The target is a kringle domain of human hepatocyte growth factor: CIIGKGRSYKGTVSITKSGIKCQPWSSMIPHEHSFLPSSYRGKDLQENYCRNPRGEEGGPWCFTSNPEVRYEVCDIPQC

The starting binder is an antibody Fv: VH: EVQLVQSGAEVKKPGESLKISCKGSGYSFTDHWIGWVRQMPGKGLEWMGIILPDISLTRYSPSFQGQVTISADKSITTAYLQWSSLKASDTAMYYCARLEDSPPFFGYDLWGQGTLVTVSS VL: DIVMTQTPLSSPVTLGQPASISCRSSQSLLDMNGINHLSWLQQRPGQPPRLLIYEASNRASGVPDRFSGSGAGTDFTLKISRVEAEDVGVYYCMQLFQKPWTFGGGTKVEIK

Computed backbone of the complex, before any changes:
């Protein structure tokens, strides 16, 4: 579960709300991005888990494995 | 103050090399891409390419591939645009710009003041 | 490459009157999430470009509400509801859908 915007979420959900598998944070395929694990130390950008490193309003999200959908929020319940 | 500050104007002759700079300050430099845009005198804007300084990941417009080198030194929060041999047709204003890609935003939200490069024989 | 076509090339406008600028792309800029990857930039005389509108219709921070963007797919419009003297300059559309990213040819807004 998440608290607030899920800025501290460190669970293992790796699927978006519409069911798309998340792209790994360390990968640039299919989507090139600036959210590297090395740039966001302490934000746990591990594997392809949903995260909210900048505290966006929609909660934890990920870049998606579908090249036509750059990112999507994940459906993680509030605590 | 979040800003991109570019190096000063240059007057060069054909065949000379040149490296111009773009220093970012007031924000986390390694969290953002830096792009380069050319504006020839009296003309519109042309996207030249982009770099992610943290890992030096660089992408070029096909029109500029092999014509310029884009690089960065993250330890001094600076990106560079470089020519090994200038041509008169390189005379233009060159802008650097920061790409913000944090969802939901995707766009060039911060621009440097420009560096005028004049190449004349 | 996606070709961006702007009309008109020049838009002389009386102070306080509206201006409308059109941008057309050679292919759709709409992604599967319903986002149109089109930005509008303003370049005042002697200044660098400034982001006005991102994703076709969202005003960037600090941009007055007299600027509005609309459109989808291949056809986009920037409107200035009441042109002020500070709005003089060249306006560019830019697509961020497919690299290489490309600009329209620009529209000069000037006071007549």

The site is mostly loops. One side runs from Met28 to Tyr40, including helical Ser38 and Ser39. The other includes Arg54, Glu56, Glu57, Glu68 to Arg70, and the strand residues Trp61 and Tyr71.

Binder residues carry HC (heavy chain) or LC (light chain), and unlabelled residues are the target's. Numbering is sequential along each chain. All structures and binding changes here are computed predictions, not experimental observations.

## Mutant 1

Combining HC p.Thr30Leu, HC p.His32Thr, HC p.Phe106Tyr and LC p.Asn33Val leaves the ranking about level. LC Val33 trades a hydrogen bond to the Tyr71 backbone for packing against Val69 and Glu72, while HC Tyr106 keeps the Arg70 contact. The parent sequence, meaning the best design so far, stays.

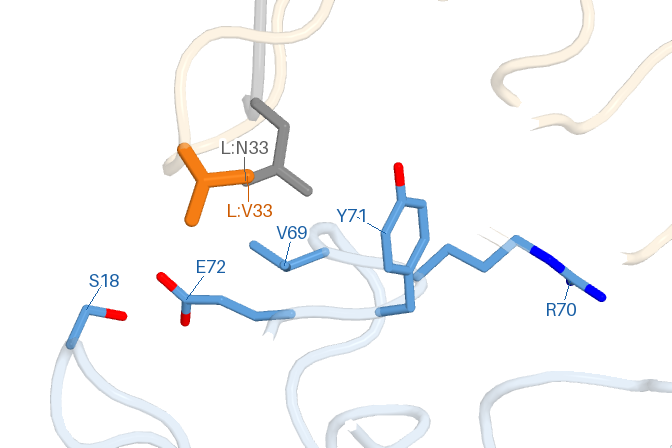
LC p.Asn33Val near Val69, Tyr71 and Glu72, with the old side chain gray, the new one orange and target residues blue. Only one of the repeated predictions is pictured each time, with dashes for its possible hydrogen bonds; the description keeps to bonds found in a majority of the models.

## Mutant 2

LC p.Met32Leu ranks about the same as the parent sequence. Leucine keeps the Glu68 contact, adds a backbone hydrogen bond there and reaches Val69, without a clear predicted benefit.

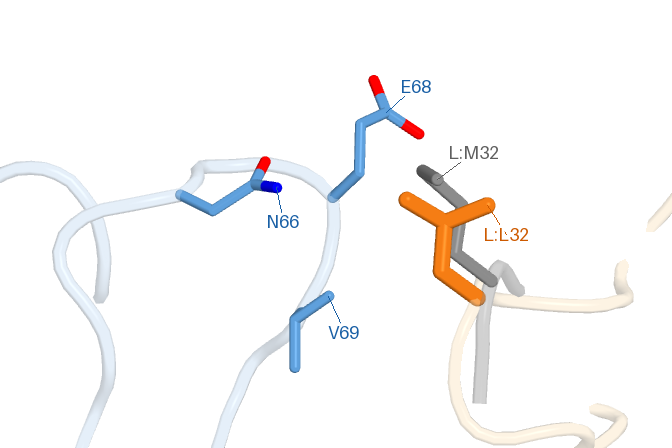
LC p.Met32Leu beside Glu68 and Val69.

## Mutant 3

Together, HC p.His32Tyr, HC p.Pro103Tyr, HC p.Phe106Arg and LC p.Met32Leu make little difference in silico. HC Arg106 forms a salt bridge with Glu56, but HC Tyr103 lacks proline's Phe35 contact, and HC Asp31 loses Ser34 and Tyr40. Gains and losses may cancel.

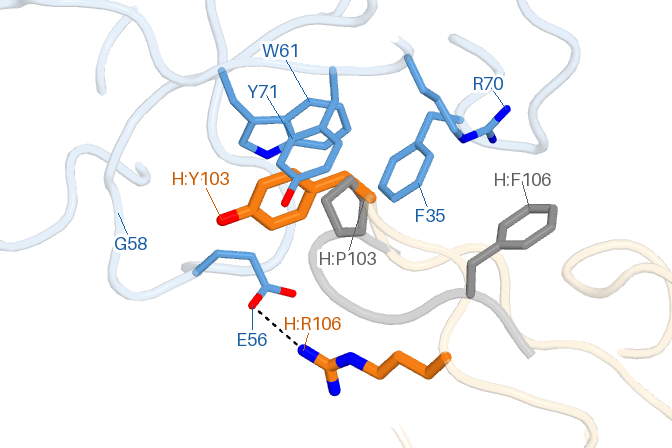
HC p.Pro103Tyr and HC p.Phe106Arg with Phe35, Glu56, Trp61 and Arg70.

## Mutant 4

HC p.Asp31Gln is predicted to strengthen binding greatly. This CDR-H1 residue keeps its backbone hydrogen bond to Ser34 and its Tyr40 contact, and now also rests against Ser39 and bonds to its backbone. Glutamine is longer than aspartate and can donate hydrogen bonds, which probably helps. The mutation joins the parent sequence.

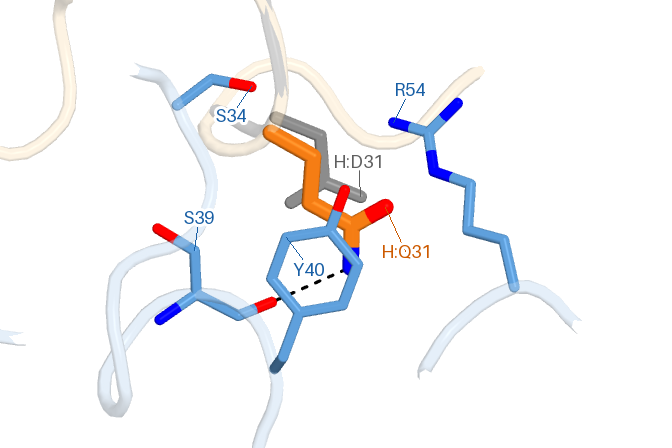
HC p.Asp31Gln with Ser34, Ser39 and Tyr40.

## Mutant 5

HC p.Gln31Glu ranks lower. Glutamate has the same reach and gains a salt bridge with Arg54, but loses the bond to the Ser39 backbone, plausibly because a carboxylate has no hydrogen to donate. LC Asn33 also loses its bond to Tyr71.

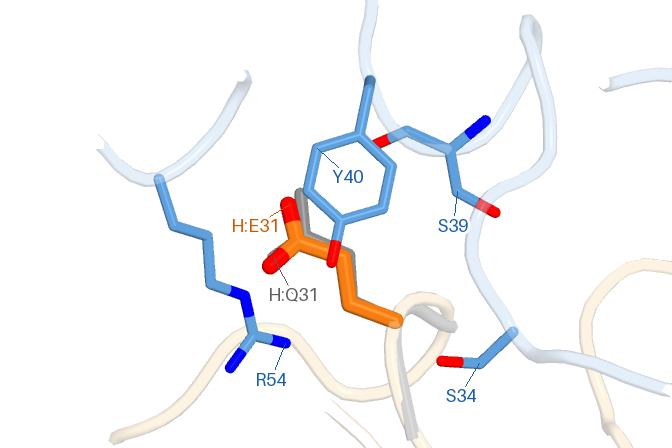
HC p.Gln31Glu with Ser39, Tyr40 and Arg54.

## Mutant 6

With HC p.Gln31Asn, the design underperforms by a wide margin in silico. Asparagine makes the same contacts as glutamine, but neighbouring HC Thr30 loses its backbone bond to Ser39. The shorter amide may reach the target only by displacing the loop.

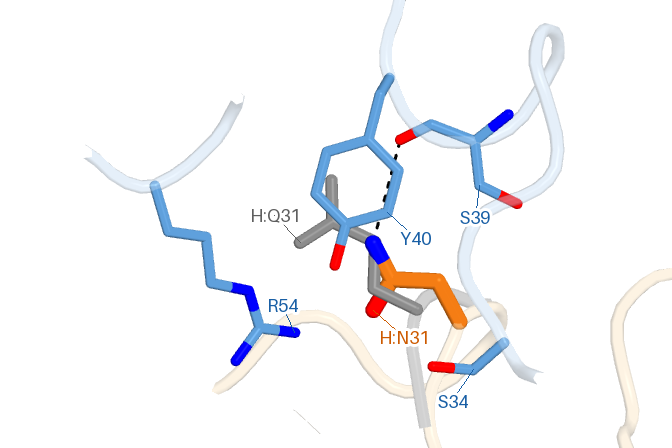
HC p.Gln31Asn with Ser34, Ser39 and Tyr40.

## Mutant 7

The set HC p.Thr30Ser, HC p.Gln31Tyr, HC p.Asp54Gln and HC p.Glu100Ile ranks far lower. Hydrogen bonds to Ser34, Ser38 and Ser39 disappear, along with the salt bridge from HC Glu100 to Arg54. Losing this polar network is the likely cause, though no single mutation can be blamed.

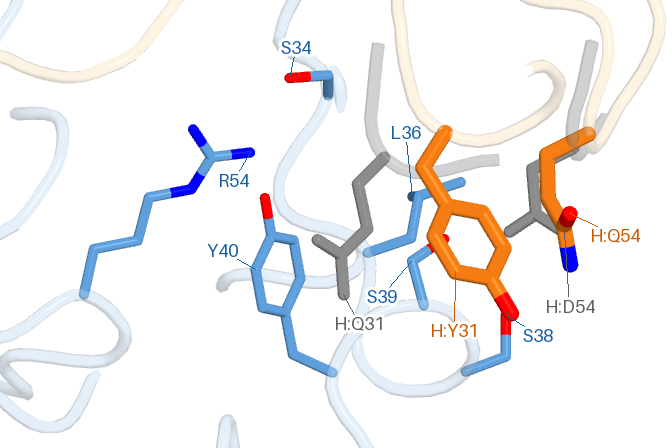
HC p.Gln31Tyr and HC p.Asp54Gln with Ser34, Leu36, Ser38 and Ser39.

## Mutant 8

In CDR-H3, HC p.Pro103Ile is predicted to weaken binding. Proline sits against the aromatic rings of Phe35, Trp61 and Tyr71. Isoleucine keeps the last two but exchanges Phe35 for Glu56, and HC Ser102 switches its hydrogen bond from Glu56 to Arg54. Proline's compact, rigid ring may shape this loop better.

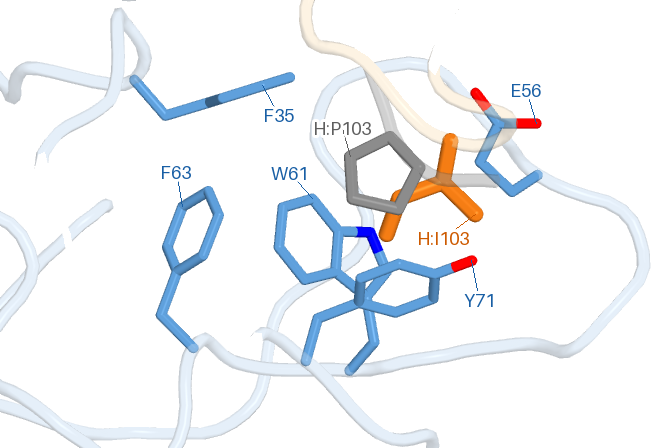
HC p.Pro103Ile among Phe35, Glu56, Trp61 and Tyr71.

## Mutant 9

LC p.Asn33Ile underperforms in silico. Isoleucine touches Tyr71, but its hydrocarbon side chain cannot replace asparagine's hydrogen bond to that backbone, which may account for the cost here.

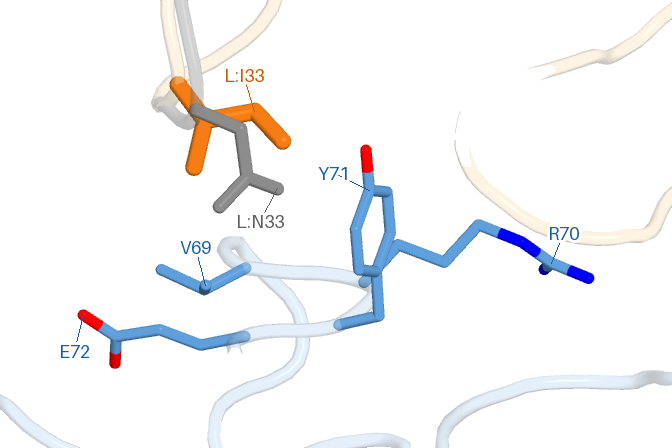
LC p.Asn33Ile beside Val69 and Tyr71.

## Mutant 10

The ranking is essentially unchanged by HC p.Trp33Phe. Tryptophan lies against Glu32 and His33, and phenylalanine against His33 and Ser34, so a smaller aromatic ring seems adequate. The parent sequence keeps tryptophan.

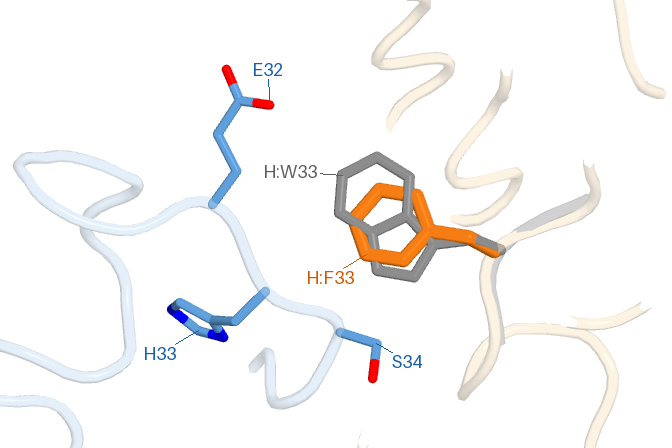
HC p.Trp33Phe with Glu32, His33 and Ser34.

## Mutant 11

A mutant carrying HC p.Thr30Leu, HC p.His32Ser, HC p.Leu57Lys and HC p.Asp101Leu ranks far lower. Its complex cannot be modelled reliably, so the new contacts are unknown. In the parent sequence, the first three positions contact Ser39, Arg54 and Met28 respectively, while HC Asp101 bonds twice to Ser34 and pairs with Arg70. Removing that aspartate could be costly, but its effect is not isolated.

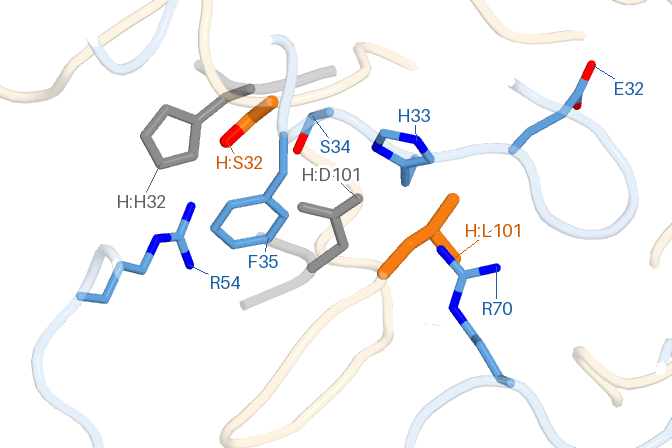
HC p.Asp101Leu and HC p.His32Ser with Ser34, Arg54 and Arg70.

## Mutant 12

Weaker binding is predicted for HC p.Phe106Glu. Phenylalanine only grazes Arg70, and glutamate forms no salt bridge or other lasting target contact. The contacts do not explain the drop well.

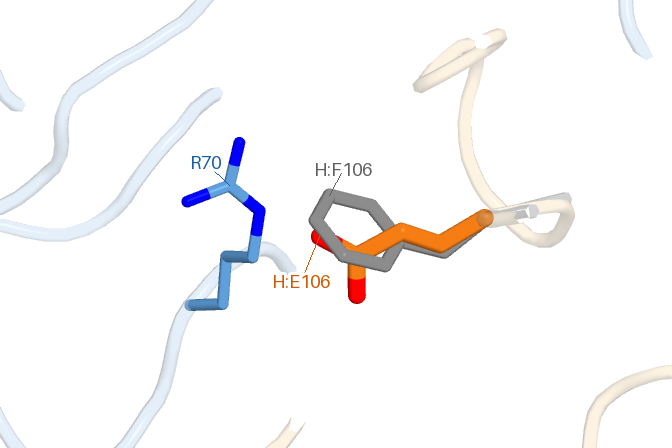
HC p.Phe106Glu near Arg70.

## Mutant 13

The combination of HC p.Thr30Ile, HC p.Asp54Glu, LC p.Asp31Glu and LC p.Phe97Arg outperforms the parent sequence in silico. Two previously unengaged positions now reach the target: LC Glu31 bonds to the Arg70 backbone, and LC Arg97 forms a salt bridge with Glu68. HC Ile30 adds packing against Ser39, while HC Glu54 keeps Leu36 and Ser38 but loses its Ser39 bond.

Extra reach and complementary charge may both help, though the credit cannot be divided. All four mutations are carried forward.

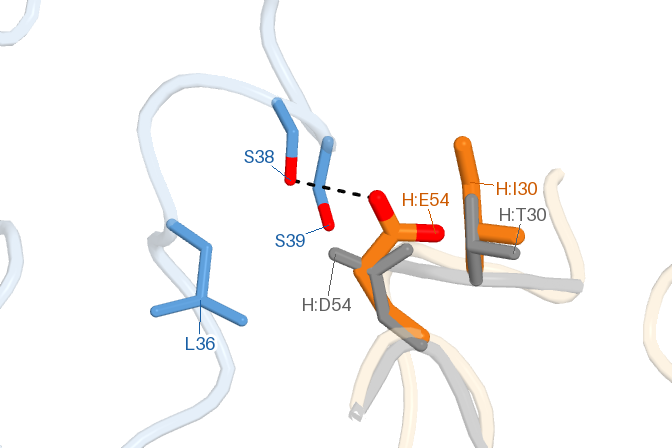
HC p.Asp54Glu and HC p.Thr30Ile with Leu36, Ser38 and Ser39.

## Mutant 14

LC p.Glu31Tyr roughly ties with the new parent sequence. Packing against Glu68 and Arg70 replaces the hydrogen bond to the Arg70 backbone, apparently an even exchange. Glutamate stays.

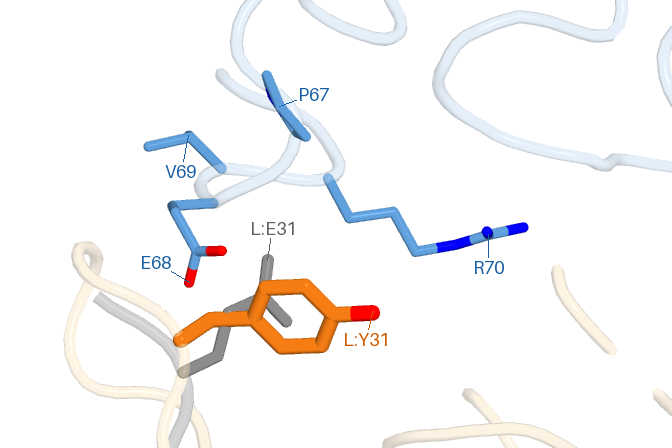
LC p.Glu31Tyr beside Glu68 and Arg70.

## Mutant 15

HC p.Pro104Asp ranks slightly higher. Proline hardly contacts Glu56 and Tyr71, whereas aspartate bonds to the Glu57 backbone, and HC Pro103 gains a backbone bond to Tyr71. However, the new carboxylate lies against the similarly charged Glu56, HC Ser102 loses its Glu56 bond, and HC Pro103 leaves Phe35. These costs may limit the gain. The mutation enters the parent sequence.

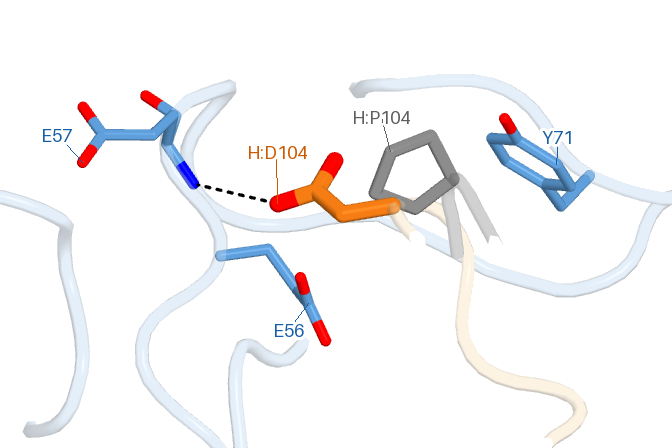
HC p.Pro104Asp with Glu56, Glu57 and Tyr71.

## Mutant 16

Restoring four starting residues through HC p.Ile30Thr, HC p.Gln31Asp, HC p.Glu54Asp and LC p.Glu31Asp is predicted to weaken binding sharply. CDR-H1 loses both hydrogen bonds to Ser39, HC Asp54 bonds to Ser39 instead of Ser38, and LC Asp31 no longer holds Arg70. HC Asp101 also loses its Ser34 bonds. This agrees with mutants 4 and 13 without separating the contributions.

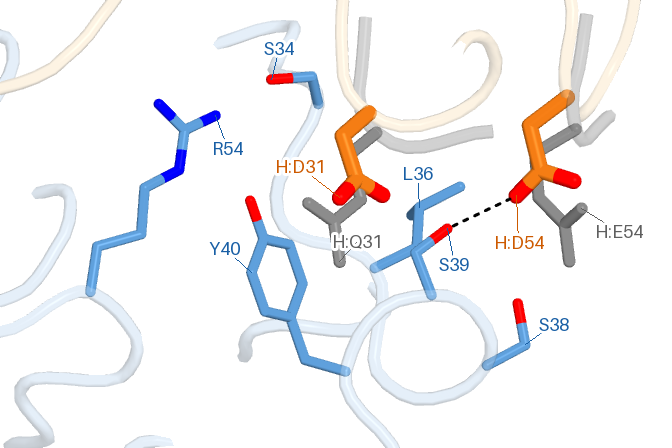
HC p.Gln31Asp and HC p.Glu54Asp with Ser34, Ser38 and Ser39.

## Mutant 17

HC p.Gln31Ile ranks lower than the parent sequence. Isoleucine preserves the backbone bond to Ser34 and the packing against Ser39 and Tyr40. Only the bond to the Ser39 backbone goes, suggesting that the amide contributes more than bulk.

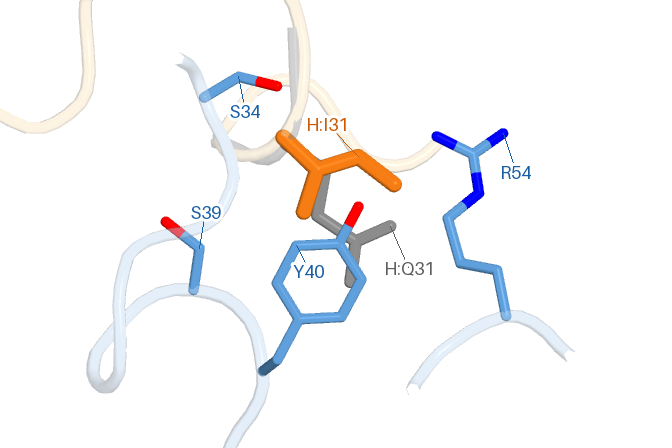
HC p.Gln31Ile with Ser34, Ser39 and Tyr40.

## The final design and what the target wants

The best design overall is mutant 15, which ranks far higher than the start and has a confidently modelled interface. It carries HC p.Thr30Ile, HC p.Asp31Gln, HC p.Asp54Glu, HC p.Pro104Asp, LC p.Asp31Glu and LC p.Phe97Arg.

Its sequence is: VH: EVQLVQSGAEVKKPGESLKISCKGSGYSFIQHWIGWVRQMPGKGLEWMGIILPEISLTRYSPSFQGQVTISADKSITTAYLQWSSLKASDTAMYYCARLEDSPDFFGYDLWGQGTLVTVSS VL: DIVMTQTPLSSPVTLGQPASISCRSSQSLLEMNGINHLSWLQQRPGQPPRLLIYEASNRASGVPDRFSGSGAGTDFTLKISRVEAEDVGVYYCMQLRQKPWTFGGGTKVEIK

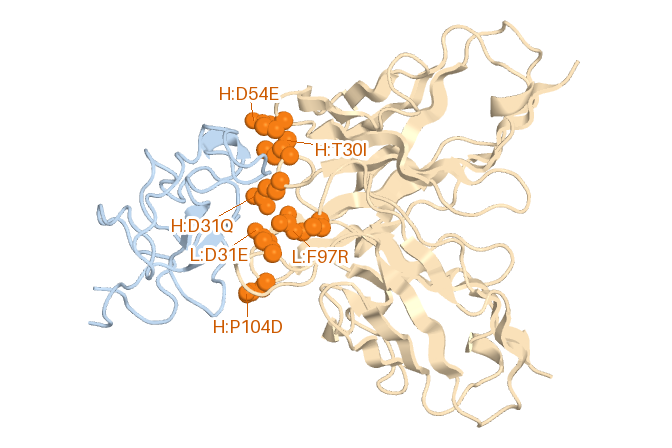
The final complex, with the target pale blue, the binder pale orange and side chains that differ from the start as orange spheres.

The predictions favor side chains that can hydrogen-bond to this target's exposed backbone. The clearest case is HC Gln31 at Ser39, where both length and a neutral amide appear to matter. HC Asp104 adds a little at Glu57, while LC position 31 accepts either a bonding glutamate or a packing tyrosine.

Around these, the favored interface matches charges: HC Glu100 with Arg54, HC Asp101 with Arg70, HC Arg59 and LC Lys99 with Glu32, and LC Arg97 with Glu68. HC Ile30 and HC Glu54 hold the helical serines. Nonpolar packing comes from an aromatic ring at HC position 33, HC Ile55 on Leu36, HC Leu57 on Met28, and HC Pro103 against Trp61 and Tyr71. Most of these are modelled contacts that no single mutation tests.

The predictions argue against aspartate, asparagine, glutamate or isoleucine at HC position 31, isoleucine in place of HC Pro103 or LC Asn33, and glutamate in place of HC Phe106. They also strongly disfavor stripping several polar partners from Ser34, Ser39 and Arg54 at once.